# Mutations across a nanobody's interface with a HicB-like antitoxin

The binder covers a surface of the bacterial HicB-like antitoxin domain-containing protein where beta strands lie beside a helix. The patch offers exposed backbone along a strand edge, small hydrophobic side chains and a scattering of polar and charged groups.

Target sequence: MRYLVVIEKGSDNYSAYLPDVPGCVAAGRTPEETLQLLAEALELHLEGLKEDGLPIPTPTSVANYIEIEHVSAG

The binder is a 126-residue nanobody, starting from this sequence: EVQLVESGGGLVQPGGSLRLSCAASGRTFSINLMAWYRQAPGKGRELVAGIISNGTADYADSVKGRFTISRDNAKNTLYLQMNSLRPEDTAVYYCVALTEGGAFSLYTLRAGKDYWGQGTLVTVSS

Predicted structure:
Amino acid sequence: MRYLVVIEKGSDNYSAYLPDVPGCVAAGRTPEETLQLLAEALELHLEGLKEDGLPIPTPTSVANYIEIEHVSAG
Amino acid sequence: EVQLVESGGGLVQPGGSLRLSCAASGRTFSINLMAWYRQAPGKGRELVAGIISNGTADYADSVKGRFTISRDNAKNTLYLQMNSLRPEDTAVYYCVALTEGGAFSLYTLRAGKDYWGQGTLVTVSS
């Protein structure tokens, strides 16, 4: 089972979240570190949901890119 | 080398509201995650709420629906709006800033390097 991750670049850090797993987030110095921290937190988060008898989120999100022609700034 | 100063604590009646503030200074651009912890008399510290730089937040079950964490990145200030306060919310509330990476959810808090404020006392009593 796999979940989509979104990694966002900040000024001097990165943050990451999962569109299908709200409330589980990470931040780090590189995209790779941030992803690893999120994965570790996600595993514990899902185990906690299961132990509490709460639903495990279903992965339903996909990502894509849309190419936009150059547009003059208005 | 992050410094944190909390304010806004005080005495309030049950059902009342308080807003805590935490001003961050120093190398604030290195802060990845901020959180509020609290410590009631005779108890250990517990997570209240956490928030990352993009505004994503999570809360302990005991405060969901009553407390709201927020962050003003331009002012480097963390807030905790506390509504419908109960006597069991009585505690010293600490602001925490995490650098060098970290993660949180309802079931997880991890930190590489953490900085703590001195705390602000909230007392909820008749």

All structures and outcomes are computed rather than measured. Each reported effect is a computational prediction of how good the interface is. Numbering runs sequentially along each chain rather than by an antibody scheme. Mutations are always in the binder, and each trial is compared with the working design, the best one so far.

## CDR1 and CDR3 around the strand edge

Trial 1. Per the model, binding after N32D+L106P moves upward from the start. In CDR1, N32 hydrogen-bonds to target N13 and rests on target A27, whereas D32 forms a salt bridge with target R29. In CDR3, P106 settles against target H45, which leucine only grazes, and binder S53 gains a hydrogen bond to target N13. Charge pairing or a stiffer loop could be responsible. Both mutations enter the working design.

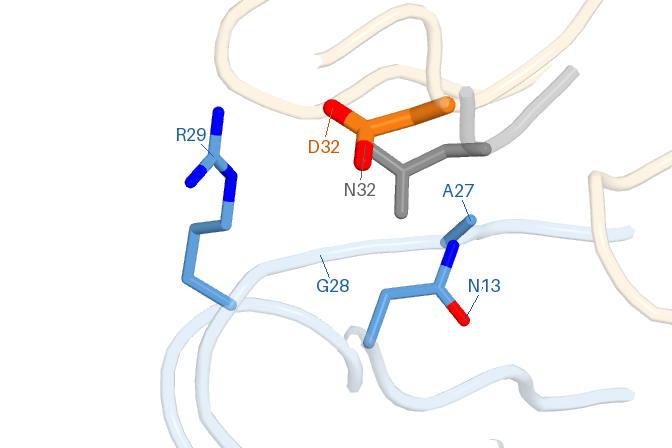
N32D, with the old side chain in gray, the new one in orange and target N13, A27, G28 and R29 in blue. Here and below, any dashes link polar atoms that lie close in one sampled model; the description keeps to bonds found in a majority of the models.

Trial 2. D32S+G102K is expected to lower affinity for the target. S32 loses the salt bridge to target R29, while K102 in CDR3 keeps the backbone hydrogen bond with target A27. The binder shifts, bringing its Y37 and L47 to target G23 and its L98 to target V25, and its S53 lets go of target N13. Either the shorter serine or the bulky lysine may be the cause. Neither is kept.

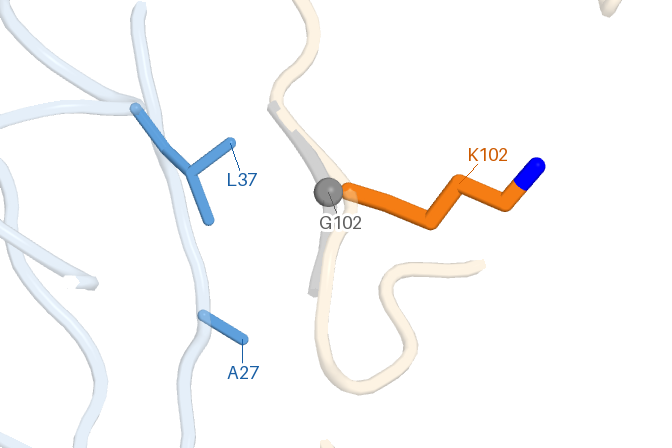
G102K beside target A27 and L37.

## CDR3 along the helix

Trial 3. If the binder undergoes Y107D, the complex is predicted to form far less readily. Y107 lies against target H45, G48, L49 and D52 and hydrogen-bonds to that aspartate. The mutant cannot be placed reliably on the target. A short acidic side chain probably leaves the helix uncovered and may also repel target D52. Tyrosine stays.

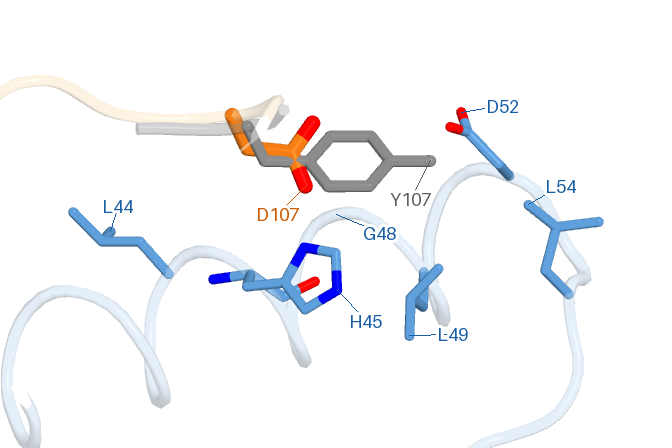
Y107D with target H45, G48, L49 and D52.

Trial 4. With S105N+Y107L, the binder is expected to bind much less tightly. S105 fits against target C24 and H45 and hydrogen-bonds to the histidine. The model finds no dependable arrangement for the variant, so its contacts are unknown. Asparagine may crowd the site, and leucine lacks tyrosine's flat ring and hydroxyl, but their effects cannot be separated. Both are dropped.

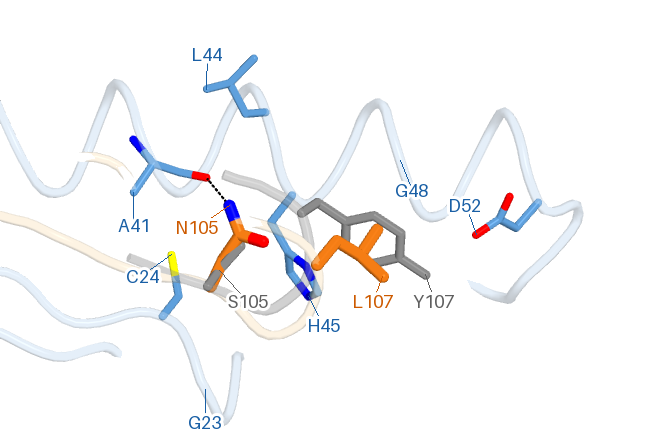
S105N+Y107L near target C24, H45, G48 and D52.

Trial 5. It seems that G102A+Y107G, placed in the working design, is strongly unfavorable to predicted binding. Again the binder's placement is uncertain. Alanine adds only a methyl group where the backbone pairs with target A27, while glycine removes the whole ring from the helix. The loss of tyrosine is the likelier cause, given trial 3. The working design stands.

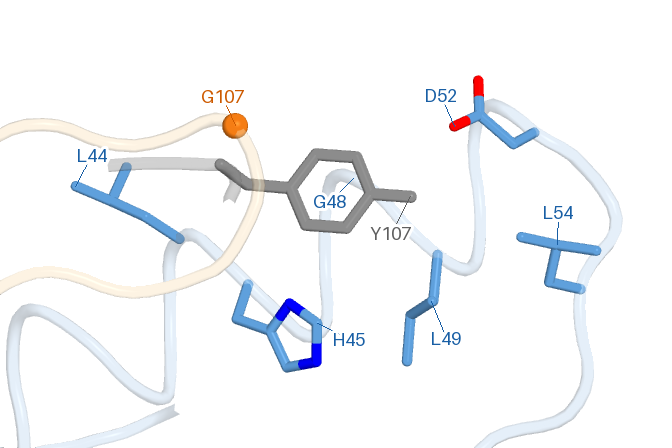
Y107G facing target H45, G48, L49 and D52.

Trial 6. Modelled binding after G101S moves sharply downward. G101 only brushes target A27, G28, E33 and L37, where strand and helix approach each other, and the serine variant yields no trustworthy complex. Such light contacts do not explain the loss. The loop may need a backbone conformation that favors glycine, or may have little room here. Glycine is retained.

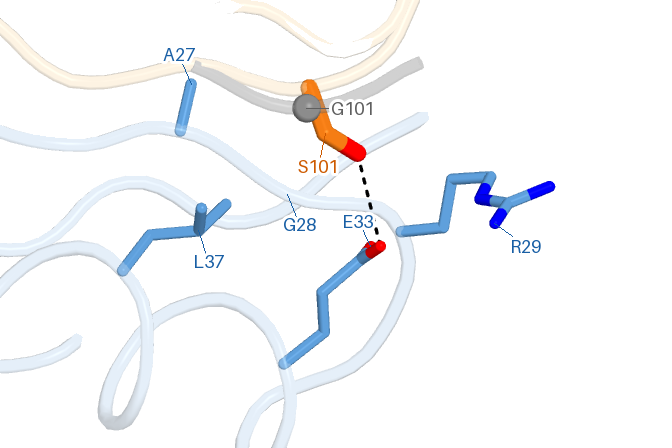
G101S among target A27, G28, E33 and L37.

Trial 7. G101I+T108W is expected to lower affinity greatly. T108 sits on target A41 and L44 in the helix, and no reliable structure shows where either new side chain goes. Tryptophan may be too large, although a branched residue at 101 could account for the result alone, since even serine is poorly tolerated. Neither is carried forward.

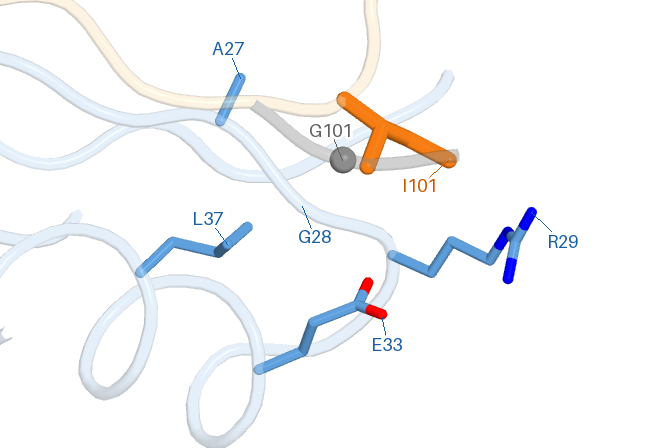
G101I with target A27, G28, E33 and L37.

## The face and edge of the sheet

Trial 8. If the binder takes on T56R, the complex is predicted to form more readily. T56 in CDR2 has no lasting contact with the target, while R56 reaches target Y17 and lies against it. Binder L33 also gains contact with target A26. Arginine's long chain and flat guanidinium group suit an aromatic surface, which plausibly explains the gain. R56 joins the working design.

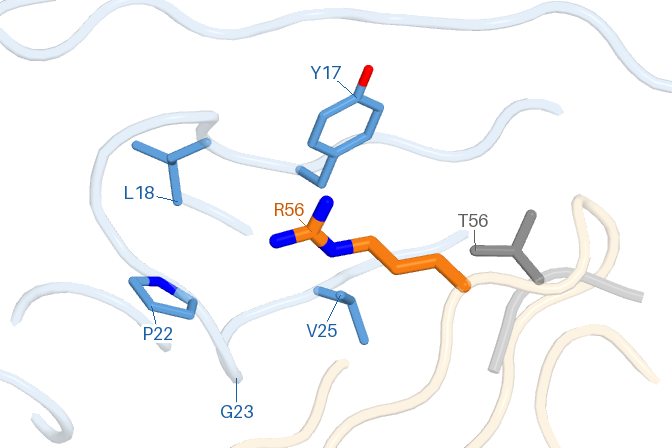
T56R near target Y17, P22 and V25.

Trial 9. With L33I+F104I, the binder is expected to bind more tightly. I33 covers target A26 and A27 just as leucine does. I104 preserves the backbone hydrogen bond with target V25, though phenylalanine's side-chain contact with it is absent from this structure. The contacts do not explain the improvement; beta-branched residues may favor the extended backbone needed here. Both are kept.

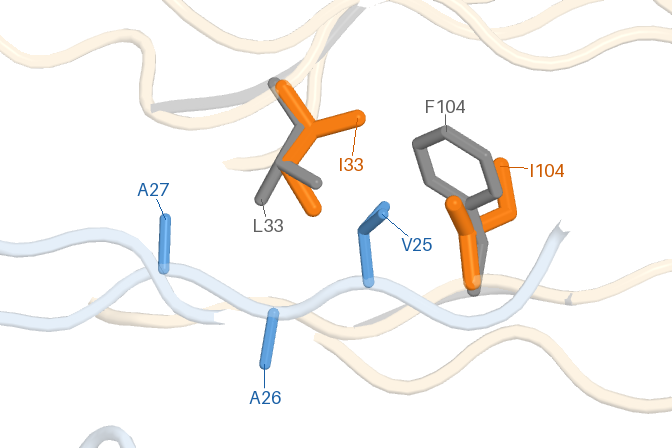
L33I+F104I along target V25, A26 and A27.

Trial 10. In the model, I52Y+T99D appears highly unfavorable to binding. Y52 in CDR2 touches target V25 as isoleucine does, and binder position 99 makes no stable target contact before or after. Binder D58, however, loses both its hydrogen bond and its packing with target G23. The larger ring may displace CDR2, or the new charge may disturb CDR3. The pair is discarded.

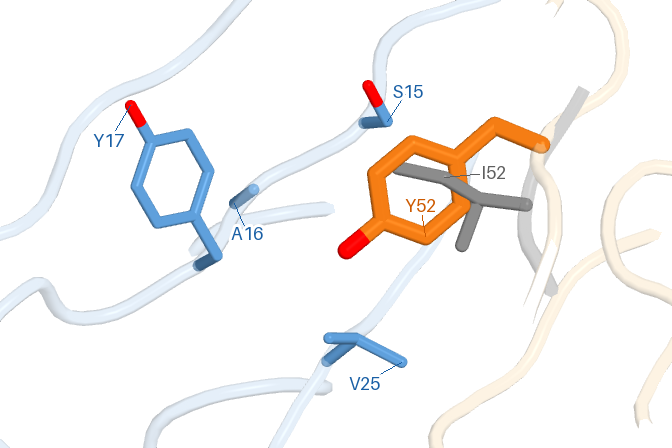
I52Y beside target S15, Y17 and V25.

Trial 11. Per the model, binding after D58A+G102A moves upward. A58 gives up aspartate's hydrogen bond to the backbone of target G23 but nestles against both target G23 and V25. A102 maintains the backbone pairing with target A27, and binder P106 gains contact with target G23. A small nonpolar group may suit this patch better than a carboxylate, though neither mutation is isolated. Both are adopted, and the acceptance of A102 points further to Y107G as the problem in trial 5.

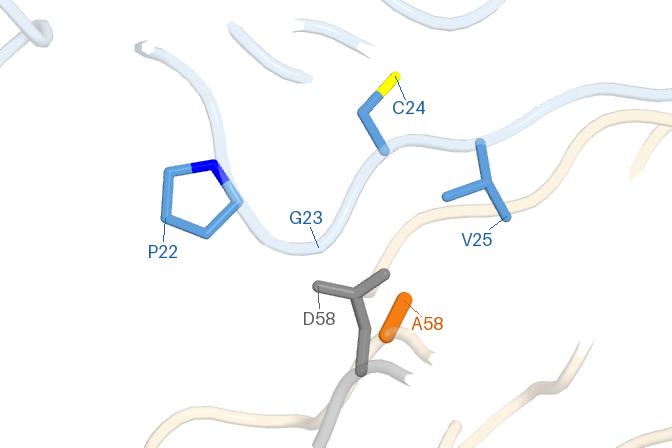
D58A next to target G23, C24 and V25.

Trial 12. A58Q+G101L is expected to reduce affinity substantially. Q58 keeps alanine's packing and adds hydrogen bonds to the backbone of target G23 and C24, while L101 presses on target E33 and L37, which glycine only skims. These added contacts do not account for a loss. Strain from replacing G101 would fit trials 6 and 7, although glutamine may contribute. The working design is unchanged.

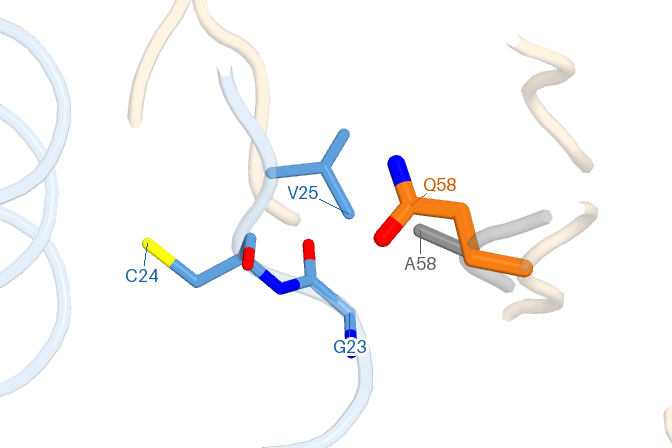
A58Q with target G23, C24 and V25.

## The polar rim and neighboring CDR3 contacts

Trial 13. If the binder undergoes S30D, the complex is predicted to form about as readily. S30 in CDR1 hydrogen-bonds to target D12, whereas D30 merely grazes target R29. Binder D32 also loses its salt bridge to that arginine. These polar contacts seem to contribute little, perhaps because water competes for them. S30 remains.

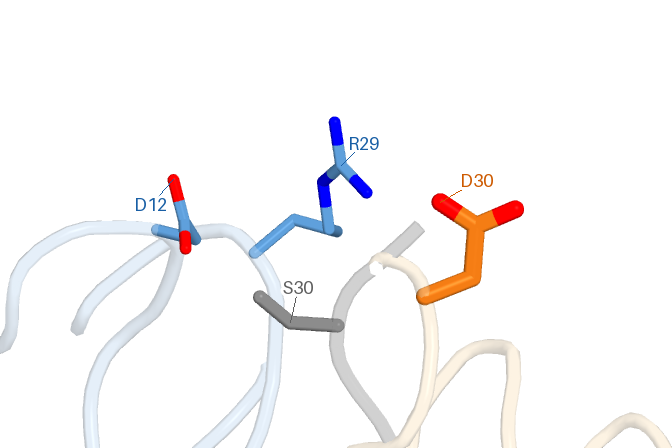
S30D with target D12 and R29.

Trial 14. With S30Y+Y107N, the binder is expected to bind far less tightly. Y30 loses the hydrogen bond to target D12, a loss tolerated in trial 13. N107 still meets target H45 but no longer reaches target G48, L49 or D52, and binder S105 loses its hydrogen bond to the histidine. Reduced coverage of the helix is the more probable cause. Both are set aside.

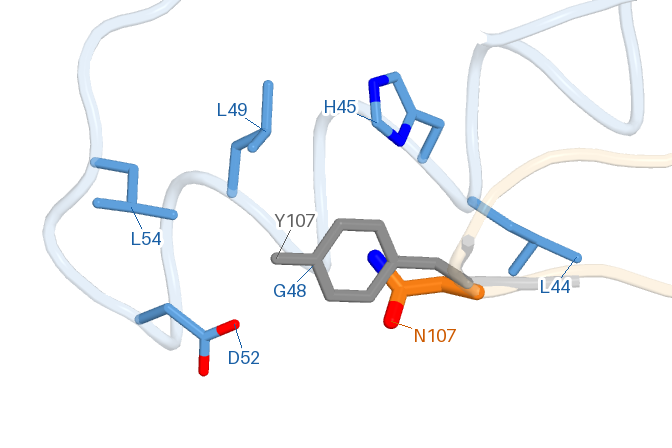
Y107N facing target H45, G48, L49 and D52.

Trial 15. R56E+E100D seems largely inconsequential for predicted binding. In the working design, R56 now has a salt bridge with target E8 and a hydrogen bond to target Y17; E56 retains only the packing against that tyrosine. Binder E100 skims target E33, whereas D100 pairs with target R29 in place of binder D32. Binder S53 and N54 gain contacts with target S15, and binder P106 leaves target G23. Gains may offset losses, or packing may matter more than charge at 56. Neither mutation is kept.

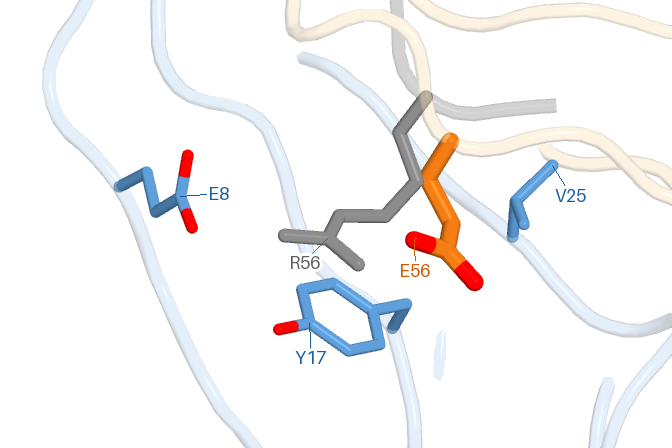
R56E near target E8, Y17 and V25.

Trial 16. Computed binding after D32Q+I104A falls steeply. Q32 still engages target N13 and A27 but lacks the salt bridge to target R29. In the working design I104 now rests on target V25; A104 keeps only the backbone hydrogen bond, and binder A58 also loses that valine. Because the salt bridge disappears without evident cost in trials 13 and 15, the lost hydrophobic packing is the stronger suspect. D32 and I104 stay.

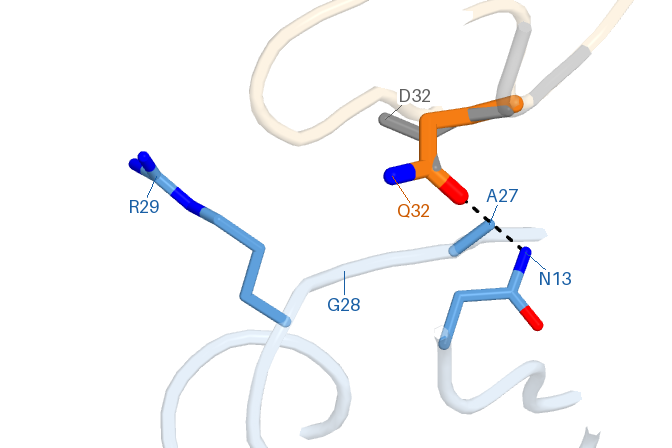
D32Q beside target N13, A27 and R29.

Trial 17. S30N+N54M is expected to leave affinity roughly intact. N30 has no persistent contact to replace serine's bond with target D12. In CDR2, M54 trades hydrogen bonds to target E8 and S15 for packing against the glutamate. The rim appears to accept either kind of contact. With no clear gain, the pair is not adopted.

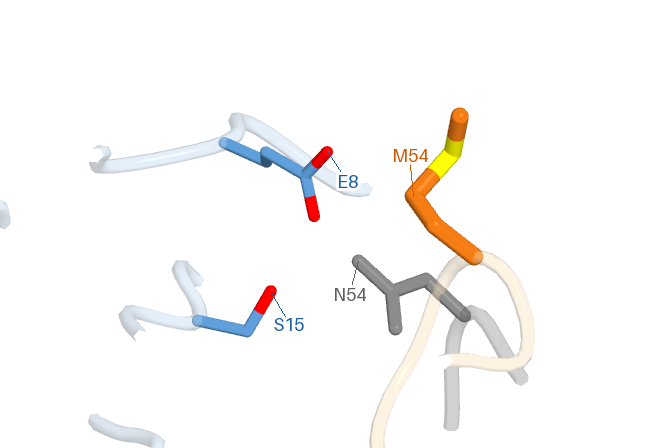
N54M with target E8 and S15.

Trial 18. With R56Y+P106N in the binder, the complex is predicted to form about as readily. Y56 gives up arginine's polar bonds but lies against target Y17 and V25. N106 has only a light touch on target G23 and H45, where proline sits closely, and binder S53 gains a hydrogen bond to target S15. Continued cover of target Y17 may again be what counts at 56. The working design keeps R56 and P106.

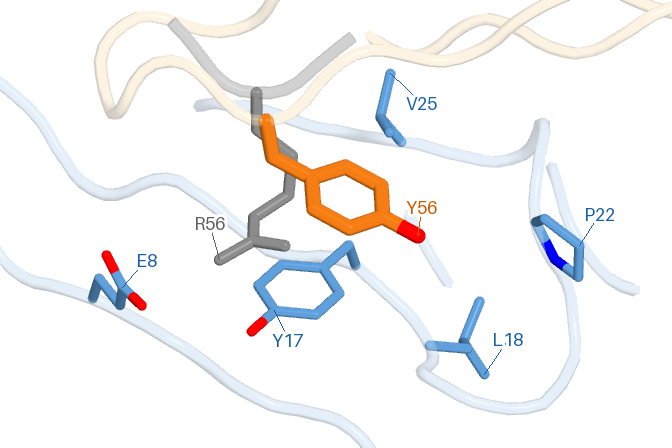
R56Y near target E8, Y17 and V25.

## The whole interface

The best design overall comes from trial 11 and carries N32D+L33I+T56R+D58A+G102A+F104I+L106P. It is predicted to bind far better than the start, and its interface is modelled with confidence.

Final sequence: EVQLVESGGGLVQPGGSLRLSCAASGRTFSIDIMAWYRQAPGKGRELVAGIISNGRAAYADSVKGRFTISRDNAKNTLYLQMNSLRPEDTAVYYCVALTEGAAISPYTLRAGKDYWGQGTLVTVSS

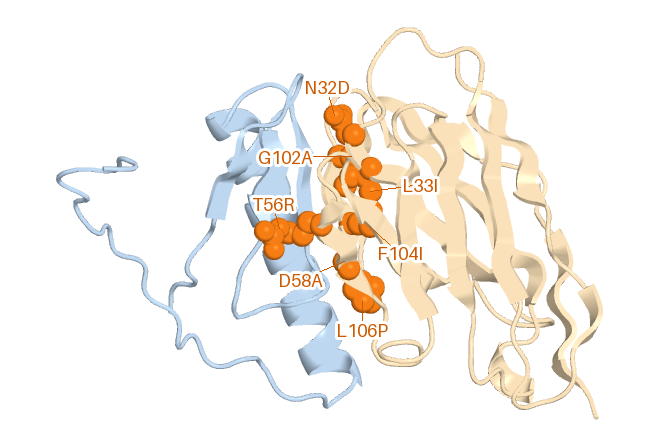
The final complex, with the target in pale blue, the binder in pale orange and side chains that differ from the start as orange spheres.

The predictions favor a CDR3 that pairs its backbone at 102 and 104 with target A27 and V25 while covering the helix. Binder Y107 appears central, supplying a ring for the surface around target H45 and G48 and a hydrogen bond to target D52. Every variant replacing it fares much worse, as does every variant with a side chain at binder position 101. Binder S105 and T108 are best left small on present evidence, though neither is tested alone.

On the sheet, the predictions favor compact hydrophobic residues around target V25 and A26: isoleucine at binder positions 33, 52 and 104, and alanine at 58. Binder position 56 benefits from a side chain long enough to reach target Y17, with no clear charge requirement. Binder D32, A102 and P106 belong to improving pairs, while positions 30, 54, 100 and 106 appear to tolerate change. The clearest things to avoid are losing Y107 and replacing G101. Paired mutations also suggest avoiding bulk at binder positions 52 and 102 or a very small side chain at 104.